How does a small protein grip a surface where greasy side chains lie among charged ones? It has to cover the hydrocarbon without stranding a charge away from water or a partner. That is the problem posed by a mostly helical site on a LAGLIDADG family homing endonuclease from Nocardiaceae, and the binder here is a nanobody.

Target sequence: MELDLMYVAGFFDGEGSVGIYKGGQLGRTLRVQITQADSVRTREILKYCQTLWRGSISSLNKQKRRKALIWQTGGSGALEFLDDVCSRVVLKTEQVDLAIAWQKSRPVRVRDVGGRWQSWDADQQQLDEDVAALLSVMKTKDVLADSVLRETLTSLHFRIRALSSLV

Starting nanobody: QVQLVETGGGLVQPGGSLKLSCAASGSSISNMFMGWYRQAPGKQRELVATMITETLIASEDSVKGRFTISRDNAKNTVYLQMNSLKPEDTAVYYCNAFDIYGDGEEYWGQGTQVTVSS

Modelled complex:
Amino acid sequence: MELDLMYVAGFFDGEGSVGIYKGGQLGRTLRVQITQADSVRTREILKYCQTLWRGSISSLNKQKRRKALIWQTGGSGALEFLDDVCSRVVLKTEQVDLAIAWQKSRPVRVRDVGGRWQSWDADQQQLDEDVAALLSVMKTKDVLADSVLRETLTSLHFRIRALSSLV
Amino acid sequence: QVQLVETGGGLVQPGGSLKLSCAASGSSISNMFMGWYRQAPGKQRELVATMITETLIASEDSVKGRFTISRDNAKNTVYLQMNSLKPEDTAVYYCNAFDIYGDGEEYWGQGTQVTVSS
Repeated sequence: MELDLMYVAGFFDGEGSVGIYKGGQLGRTLRVQITQADSVRTREILKYCQTLWRGSISSLNKQKRRKALIWQTGGSGALEFLDDVCSRVVLKTEQVDLAIAWQKSRPVRVRDVGGRWQSWDADQQQLDEDVAALLSVMKTKDVLADSVLRETLTSLHFRIRALSSLV
Repeated sequence: QVQLVETGGGLVQPGGSLKLSCAASGSSISNMFMGWYRQAPGKQRELVATMITETLIASEDSVKGRFTISRDNAKNTVYLQMNSLKPEDTAVYYCNAFDIYGDGEEYWGQGTQVTVSS
């Protein structure tokens, strides 16, 4: 359904979010979500997203506010979604680009002698926390309007490339 | 609710130093985006230095190497060490806190005056 990607990107620009969240023993994982007031059209759009990029649809707060639906996907589904829409988003371009860069640069996971995933080193763990923090800031602050905030974004892209080149 | 109180401003000669403090109450700043803004007369408020995390720190080009932002989570306080002060650093300095894990709430201090003149 290539014809719907432009609409999906616009919808994500308006109602979507991207972040990296702690999830179990593997550290932070990429997550994408779209939240919208419940309606027949909302259900159709979110079901379409779920069909293409997997994930789950859930309900929010039914009592004192309008009902809303959330579609969310993580890991490979989130990366596939962002890769599919990245050339079409406008408002969230910097967030999407940072999230994609971060996810694609993750070191190959290696199991230890006991069959458990090897822990990330301290530099990678700190990079993960800093990317998560800036993604959260960008939900409410315009990183392009402020040269100091632009520097933090540029710095993270540099650190991502620097750590991936050491592999 | 978070309250921010700046102290440490004053009159200083060019080349001098000041250390600004921003004491927070009402909530911990340990997970907050902390920043120092300044507003010179007739100008818009501008971000001078920020600490998004302990390792994600940035500052305006004009203050790089002269100003250092830091925090003490035990005292719930953020600092701005200002060295090699210049007349163009004259402004009201404001502490800003932004809760990056809550509802995006933003808090401002009342400001402290820094005047650099001979």

All structures and outcomes below are a structural model's predictions, plausible but not verified by measurement. Numbering runs sequentially along each chain and follows no antibody scheme. Each mutant is made from the best design so far, called the incumbent.

The binder's F98, in the CDR3 loop, rests against the target's T140 and K141. Does F98Y compromise predicted binding relative to the starting design?

Yes, severely, and F98 stays. The mutant has no reliable placement on the target, so its contacts cannot be read. Tyrosine adds only a hydroxyl, which suggests that the tip of the ring lacks either spare room or a hydrogen-bond partner.

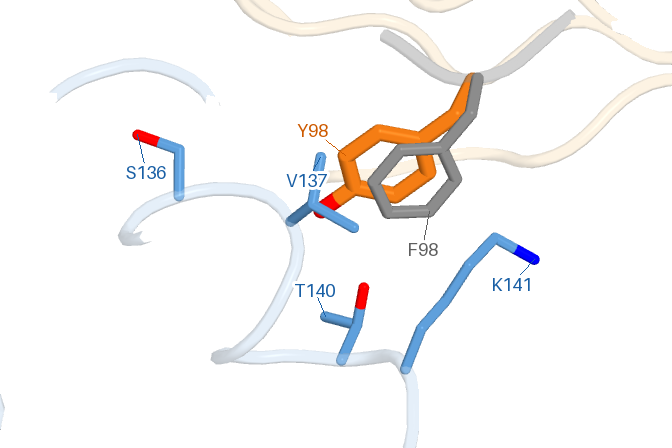
F98Y laid onto the earlier design's pose, with the old side chain gray, the new one orange and the target's S136, V137, T140 and K141 blue. Throughout, dashed lines are the polar contacts of just the one model drawn; only those that persist from model to model count as bonds in the text.

Also in CDR3, Y101 grazes the target's A133, while G104 makes no lasting contact. Y101S with G104Y: keep or toss?

Keep; predicted binding improves, and both mutations enter the incumbent. S101 has no steady partner, but Y104 lies against the target's T140. A ring in place of glycine plausibly covers more target surface, although removing the ring at 101 may matter too.

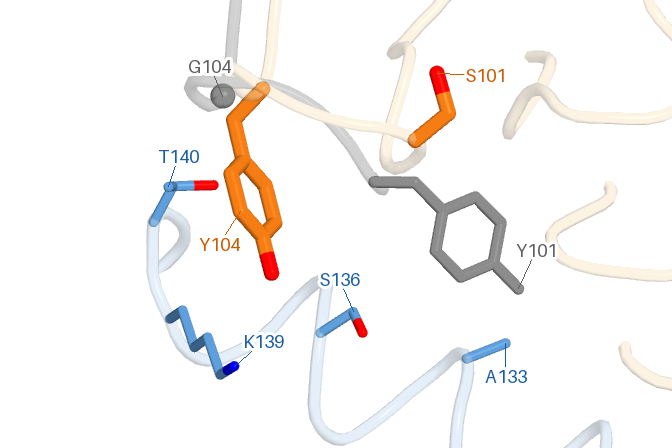
G104Y and Y101S beside the target's A133, S136, K139 and T140.

The neighbouring binder residue D103 has no regular contact with the target. What consequence does D103N have for binding?

Binding is predicted to weaken, so D103 remains. N103 finds no partner either, and the binder's T50 loses touch with the target's V148. The charge may influence the loop's shape, but the contacts at 103 do not explain the result.

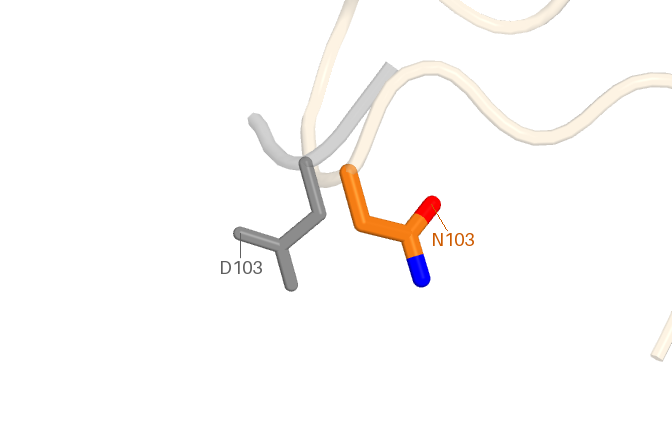
D103N, with no target residue near enough to be drawn.

The incumbent's F98 still leans on the target's T140 and K141. Does F98L compromise binding?

No, it is a predicted improvement, and L98 is carried forward. Leucine keeps the same partners. The binder's Y37 and N96 now hydrogen-bond to the target's K141, and its I100 reaches target V137, though its Y104 leaves T140. A smaller side chain probably lets polar groups close in around the lysine, a reading that also fits the failure of the larger tyrosine.

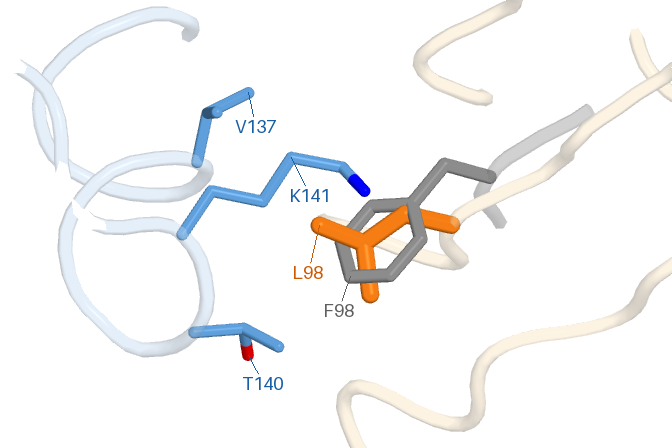
F98L with the target's V137, T140 and K141.

L56 in CDR2 nestles among the target's D130, T152 and L156, and E106 in CDR3 forms a salt bridge with target K141. L56F with E106D: keep or toss?

Toss; modelled binding is far worse, and no dependable arrangement of the complex emerges. The rigid ring may crowd the space between the helices, or the shorter aspartate may fall short of the lysine. The pair cannot tell us which.

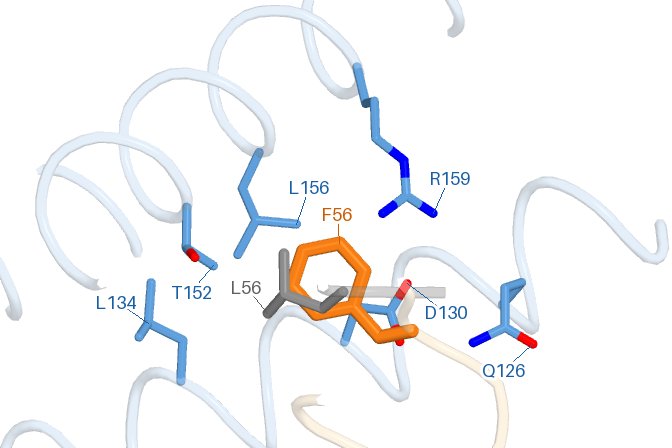
L56F among the target's D130, L134, T152 and L156.

T55 in CDR2 hydrogen-bonds to the target's Q126 and D130. The binder's Y104 now lies along target S136 and K139, with a hydrogen bond to the latter. What do T55E and Y104M together do to binding?

Predicted binding becomes much weaker, and the incumbent stands. The mutant cannot be placed with confidence. Glutamate would bring a negative charge up to D130, and methionine gives up tyrosine's flat face and hydroxyl, so either could be responsible.

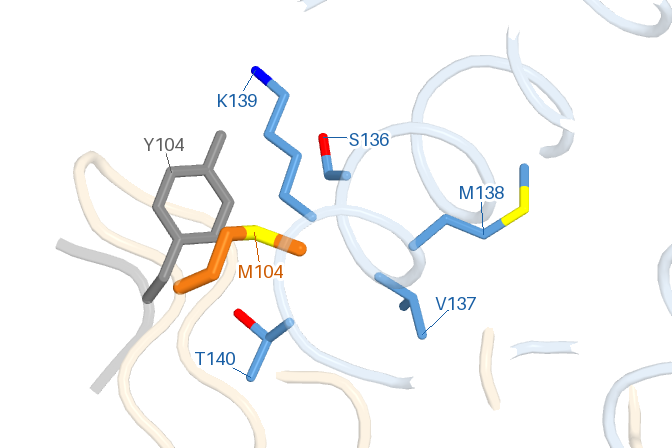
Y104M superimposed on the earlier pose, near the target's S136, K139 and T140.

T53 in CDR2 touches and hydrogen-bonds to the target's D130, while I100 in CDR3 covers target A133, S136 and V137. Does T53Y with I100Q compromise binding relative to the incumbent?

Yes, the predicted loss is large, and neither mutation is kept. With no trustworthy pose, the reasons are conjecture. Tyrosine holds its hydroxyl much farther from the backbone than threonine does, and glutamine puts a polar amide over a largely nonpolar patch.

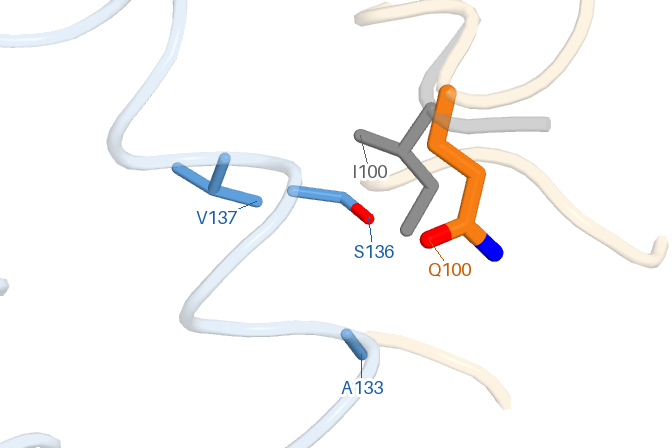
I100Q laid onto the earlier pose, with the target's A133, S136 and V137.

The binder's L56 still meets target D130, T152 and L156, and its E106 still pairs with K141. L56H with E106L: keep or toss?

Toss; computed binding worsens sharply, leaving the nanobody's position uncertain. Histidine is a more polar neighbour for the target's L156, and leucine cannot form a salt bridge. The same positions have again changed together, so their importance cannot be separated.

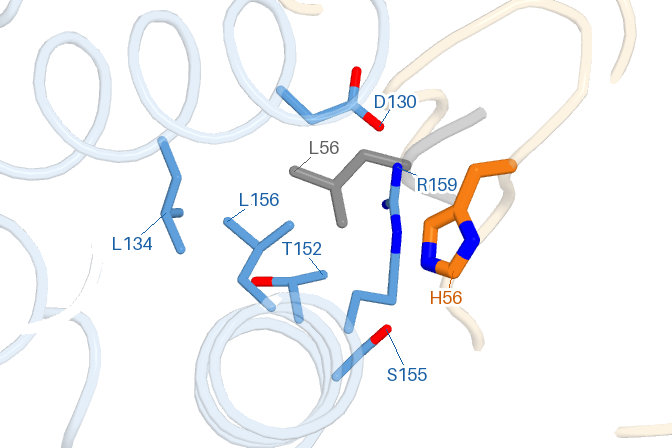
L56H overlaid on the earlier pose, among the target's D130, T152, S155 and L156.

In CDR2, I52 touches the target's A133 and T152, and A58 sits against target E151. What consequence do I52L and A58V have for binding?

Binding is expected to be far weaker, and both are discarded. No convincing complex forms, mild as the mutations look. Leucine moves a branch point and valine adds two methyl groups, and either might spoil a close fit against a helix.

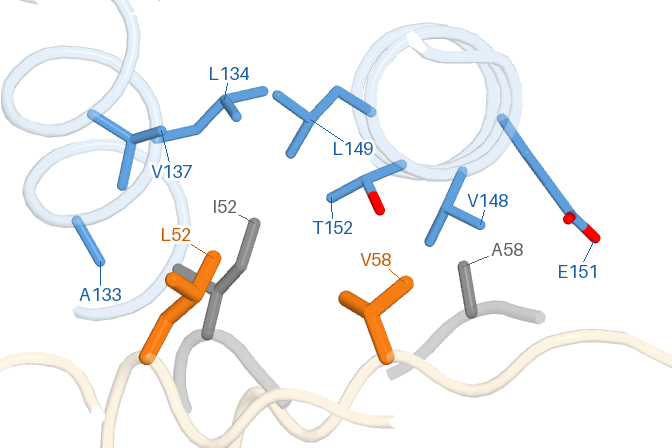
I52L and A58V facing the target's A133, V137, V148, E151 and T152.

The binder's T55 hydrogen-bonds to target Q126 and D130, and its E106 offsets the charge of target K141. Does T55Q with E106D compromise binding?

Yes, greatly in the prediction, so the incumbent is unchanged. The mutant settles into no clear pose. Polarity and charge are preserved, which points to geometry: glutamine may be too long, aspartate too short, or both.

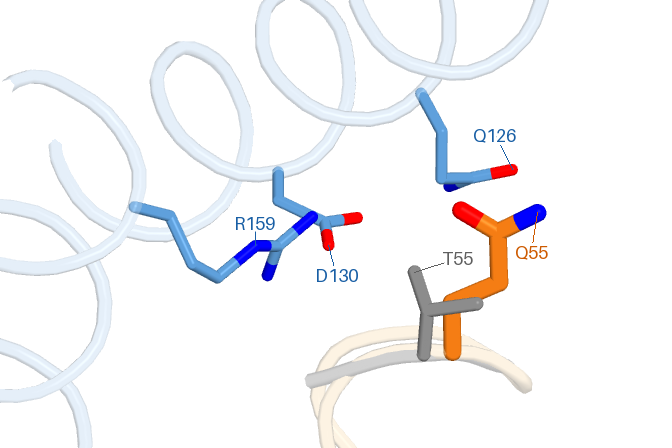
T55Q placed on the earlier pose, beside the target's Q126, D130 and R159.

F33 in CDR1 presses on the target's V137 and K141, and the binder's T55 retains its bonds to Q126 and D130. F33P with T55S: keep or toss?

Keep; modelled binding improves, and this mutant becomes the incumbent. P33 touches V137 but not K141. S55 preserves threonine's hydrogen bonds and adds a backbone hydrogen bond with the target's R159. The binder's I52 and L98 gain contact with V137, and its Y104 returns to T140. In exchange, L98 leaves T140 and K141, and the binder's N96 loses its bond to K141. The smaller side chains seem to let the interface regroup around V137, but neither mutation can take the credit alone.

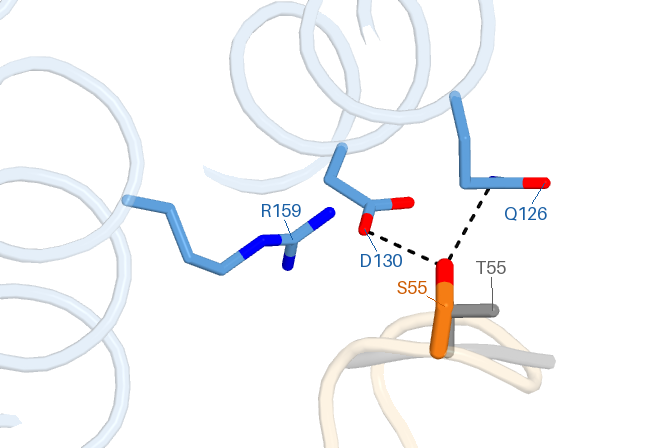
T55S with the target's Q126, D130 and R159.

The binder's T53 remains bonded to target D130, and its L98 now rests on target V137. How do T53R and L98F affect binding?

Predicted binding falls steeply, with no credible pose, and the pair is dropped. Arginine near aspartate sounds attractive, but it may be too long for a place that threonine fills. Restoring phenylalanine also undoes an earlier gain and could crowd the regrouped interface.

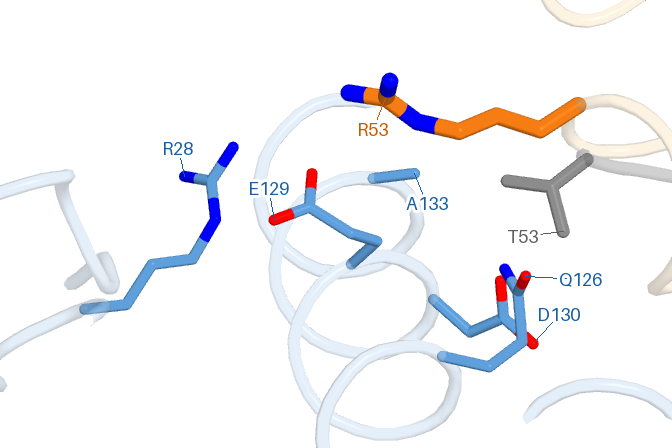
T53R superimposed on the earlier pose, near the target's R28, Q126, E129 and D130.

In CDR2, L56 is seated against target D130, T152 and L156, while S59 only brushes target V148 and E151. Does L56R with S59Q compromise binding?

Yes, computed binding is much poorer, and the incumbent holds. The placement is too doubtful to give contacts. A long, charged side chain in leucine's partly hydrophobic seat is the likelier cause, though S59Q is not cleared.

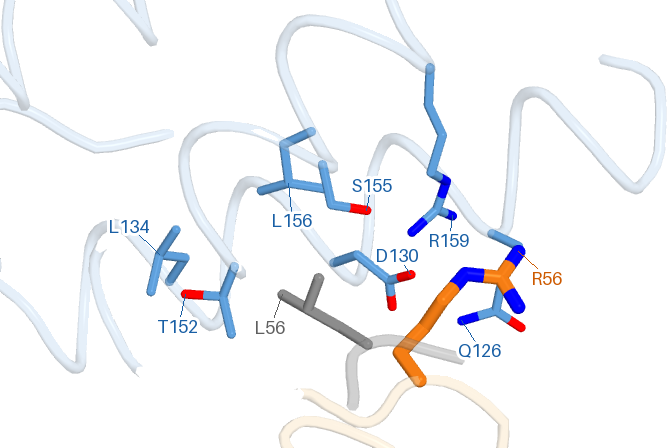
L56R laid onto the earlier pose, among the target's D130, T152, L156 and R159.

The binder's A58 touches target V148 and E151, and its Y104 spans target S136, K139 and T140. A58Y with Y104Q: keep or toss?

Toss; predicted binding is far worse. Y58 lies against the target's E151, T152 and S155 and hydrogen-bonds to S155, while Q104 retains only K139. The binder's N96 regains K141 and its L98 regains T140, but its I52 loses V137 and T152, and its S55 loses the backbone bond with R159. The large ring may prop CDR2 away from the target, and glutamine covers less surface at 104. New contacts can come at the expense of more useful ones.

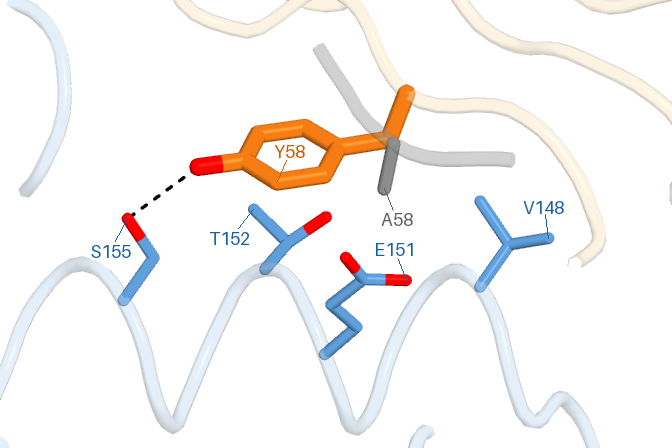
A58Y beside the target's V148, E151, T152 and S155.

T50 in CDR2 rests on the target's V148, and the binder's S55 hydrogen-bonds with target Q126, D130 and R159. What consequence do T50G and S55M have for binding?

Binding is predicted to become weaker, and neither mutation is adopted. G50 hardly reaches V148. M55 still touches Q126 and keeps the backbone bond with R159, but the hydrogen bonds to Q126 and D130 are gone. A new contact between the binder's I52 and target L134 apparently does not repay the lost hydroxyl at 55 and the thinner packing at 50.

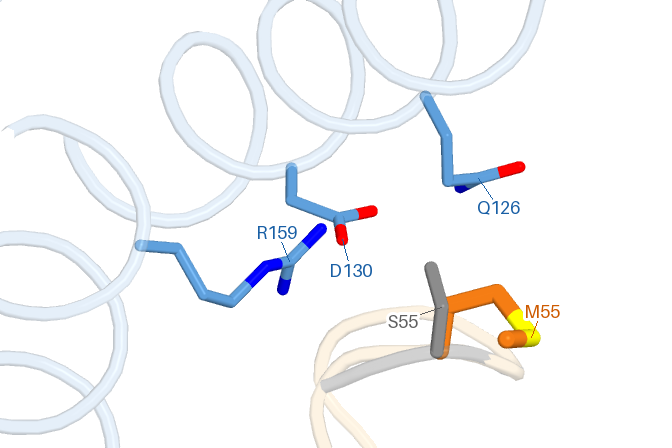
S55M with the target's Q126, D130 and R159.

The best design overall carries F33P, T55S, F98L, Y101S and G104Y. It is predicted to bind far better than the starting nanobody, and its interface is modelled with confidence.

Final sequence: QVQLVETGGGLVQPGGSLKLSCAASGSSISNMPMGWYRQAPGKQRELVATMITESLIASEDSVKGRFTISRDNAKNTVYLQMNSLKPEDTAVYYCNALDISGDYEEYWGQGTQVTVSS

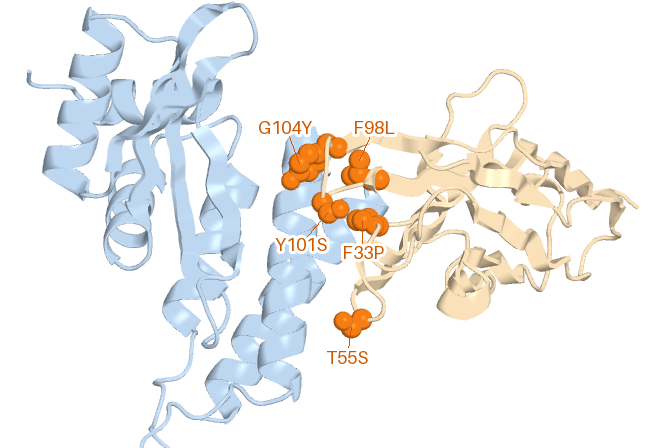
The whole final complex, with the target pale blue, the binder pale orange and the side chains that differ from the start as orange spheres.

What, then, does this target want from a binder? The predictions favor compact, mostly nonpolar side chains over its hydrophobic middle. The binder's P33, I52 and L98 surround target V137, its I100 covers A133, its L56 meets T152 and L156, and its L47, T50 and A58 gather around V148. The clearest preference is at binder position 98, where single mutations put leucine ahead of phenylalanine and tyrosine far behind.

Around that middle, they favor polar partners of suitable length. Short hydroxyl side chains at binder positions 53 and 55 serve the target's D130, with 55 also engaging Q126 and R159. The binder's Y37 and E106 hold target K141, and a tyrosine at 104 lies across target S136, K139 and T140. Aspartate is preferred to asparagine at binder position 103, although it has no steady contact.

The predictions disfavor extra bulk or length in CDR2, polar replacements for the binder's L56 and I100, and disturbance of its I52, Y104 or E106. These warnings come from paired mutations, so they are firmer for the combinations than for any one position.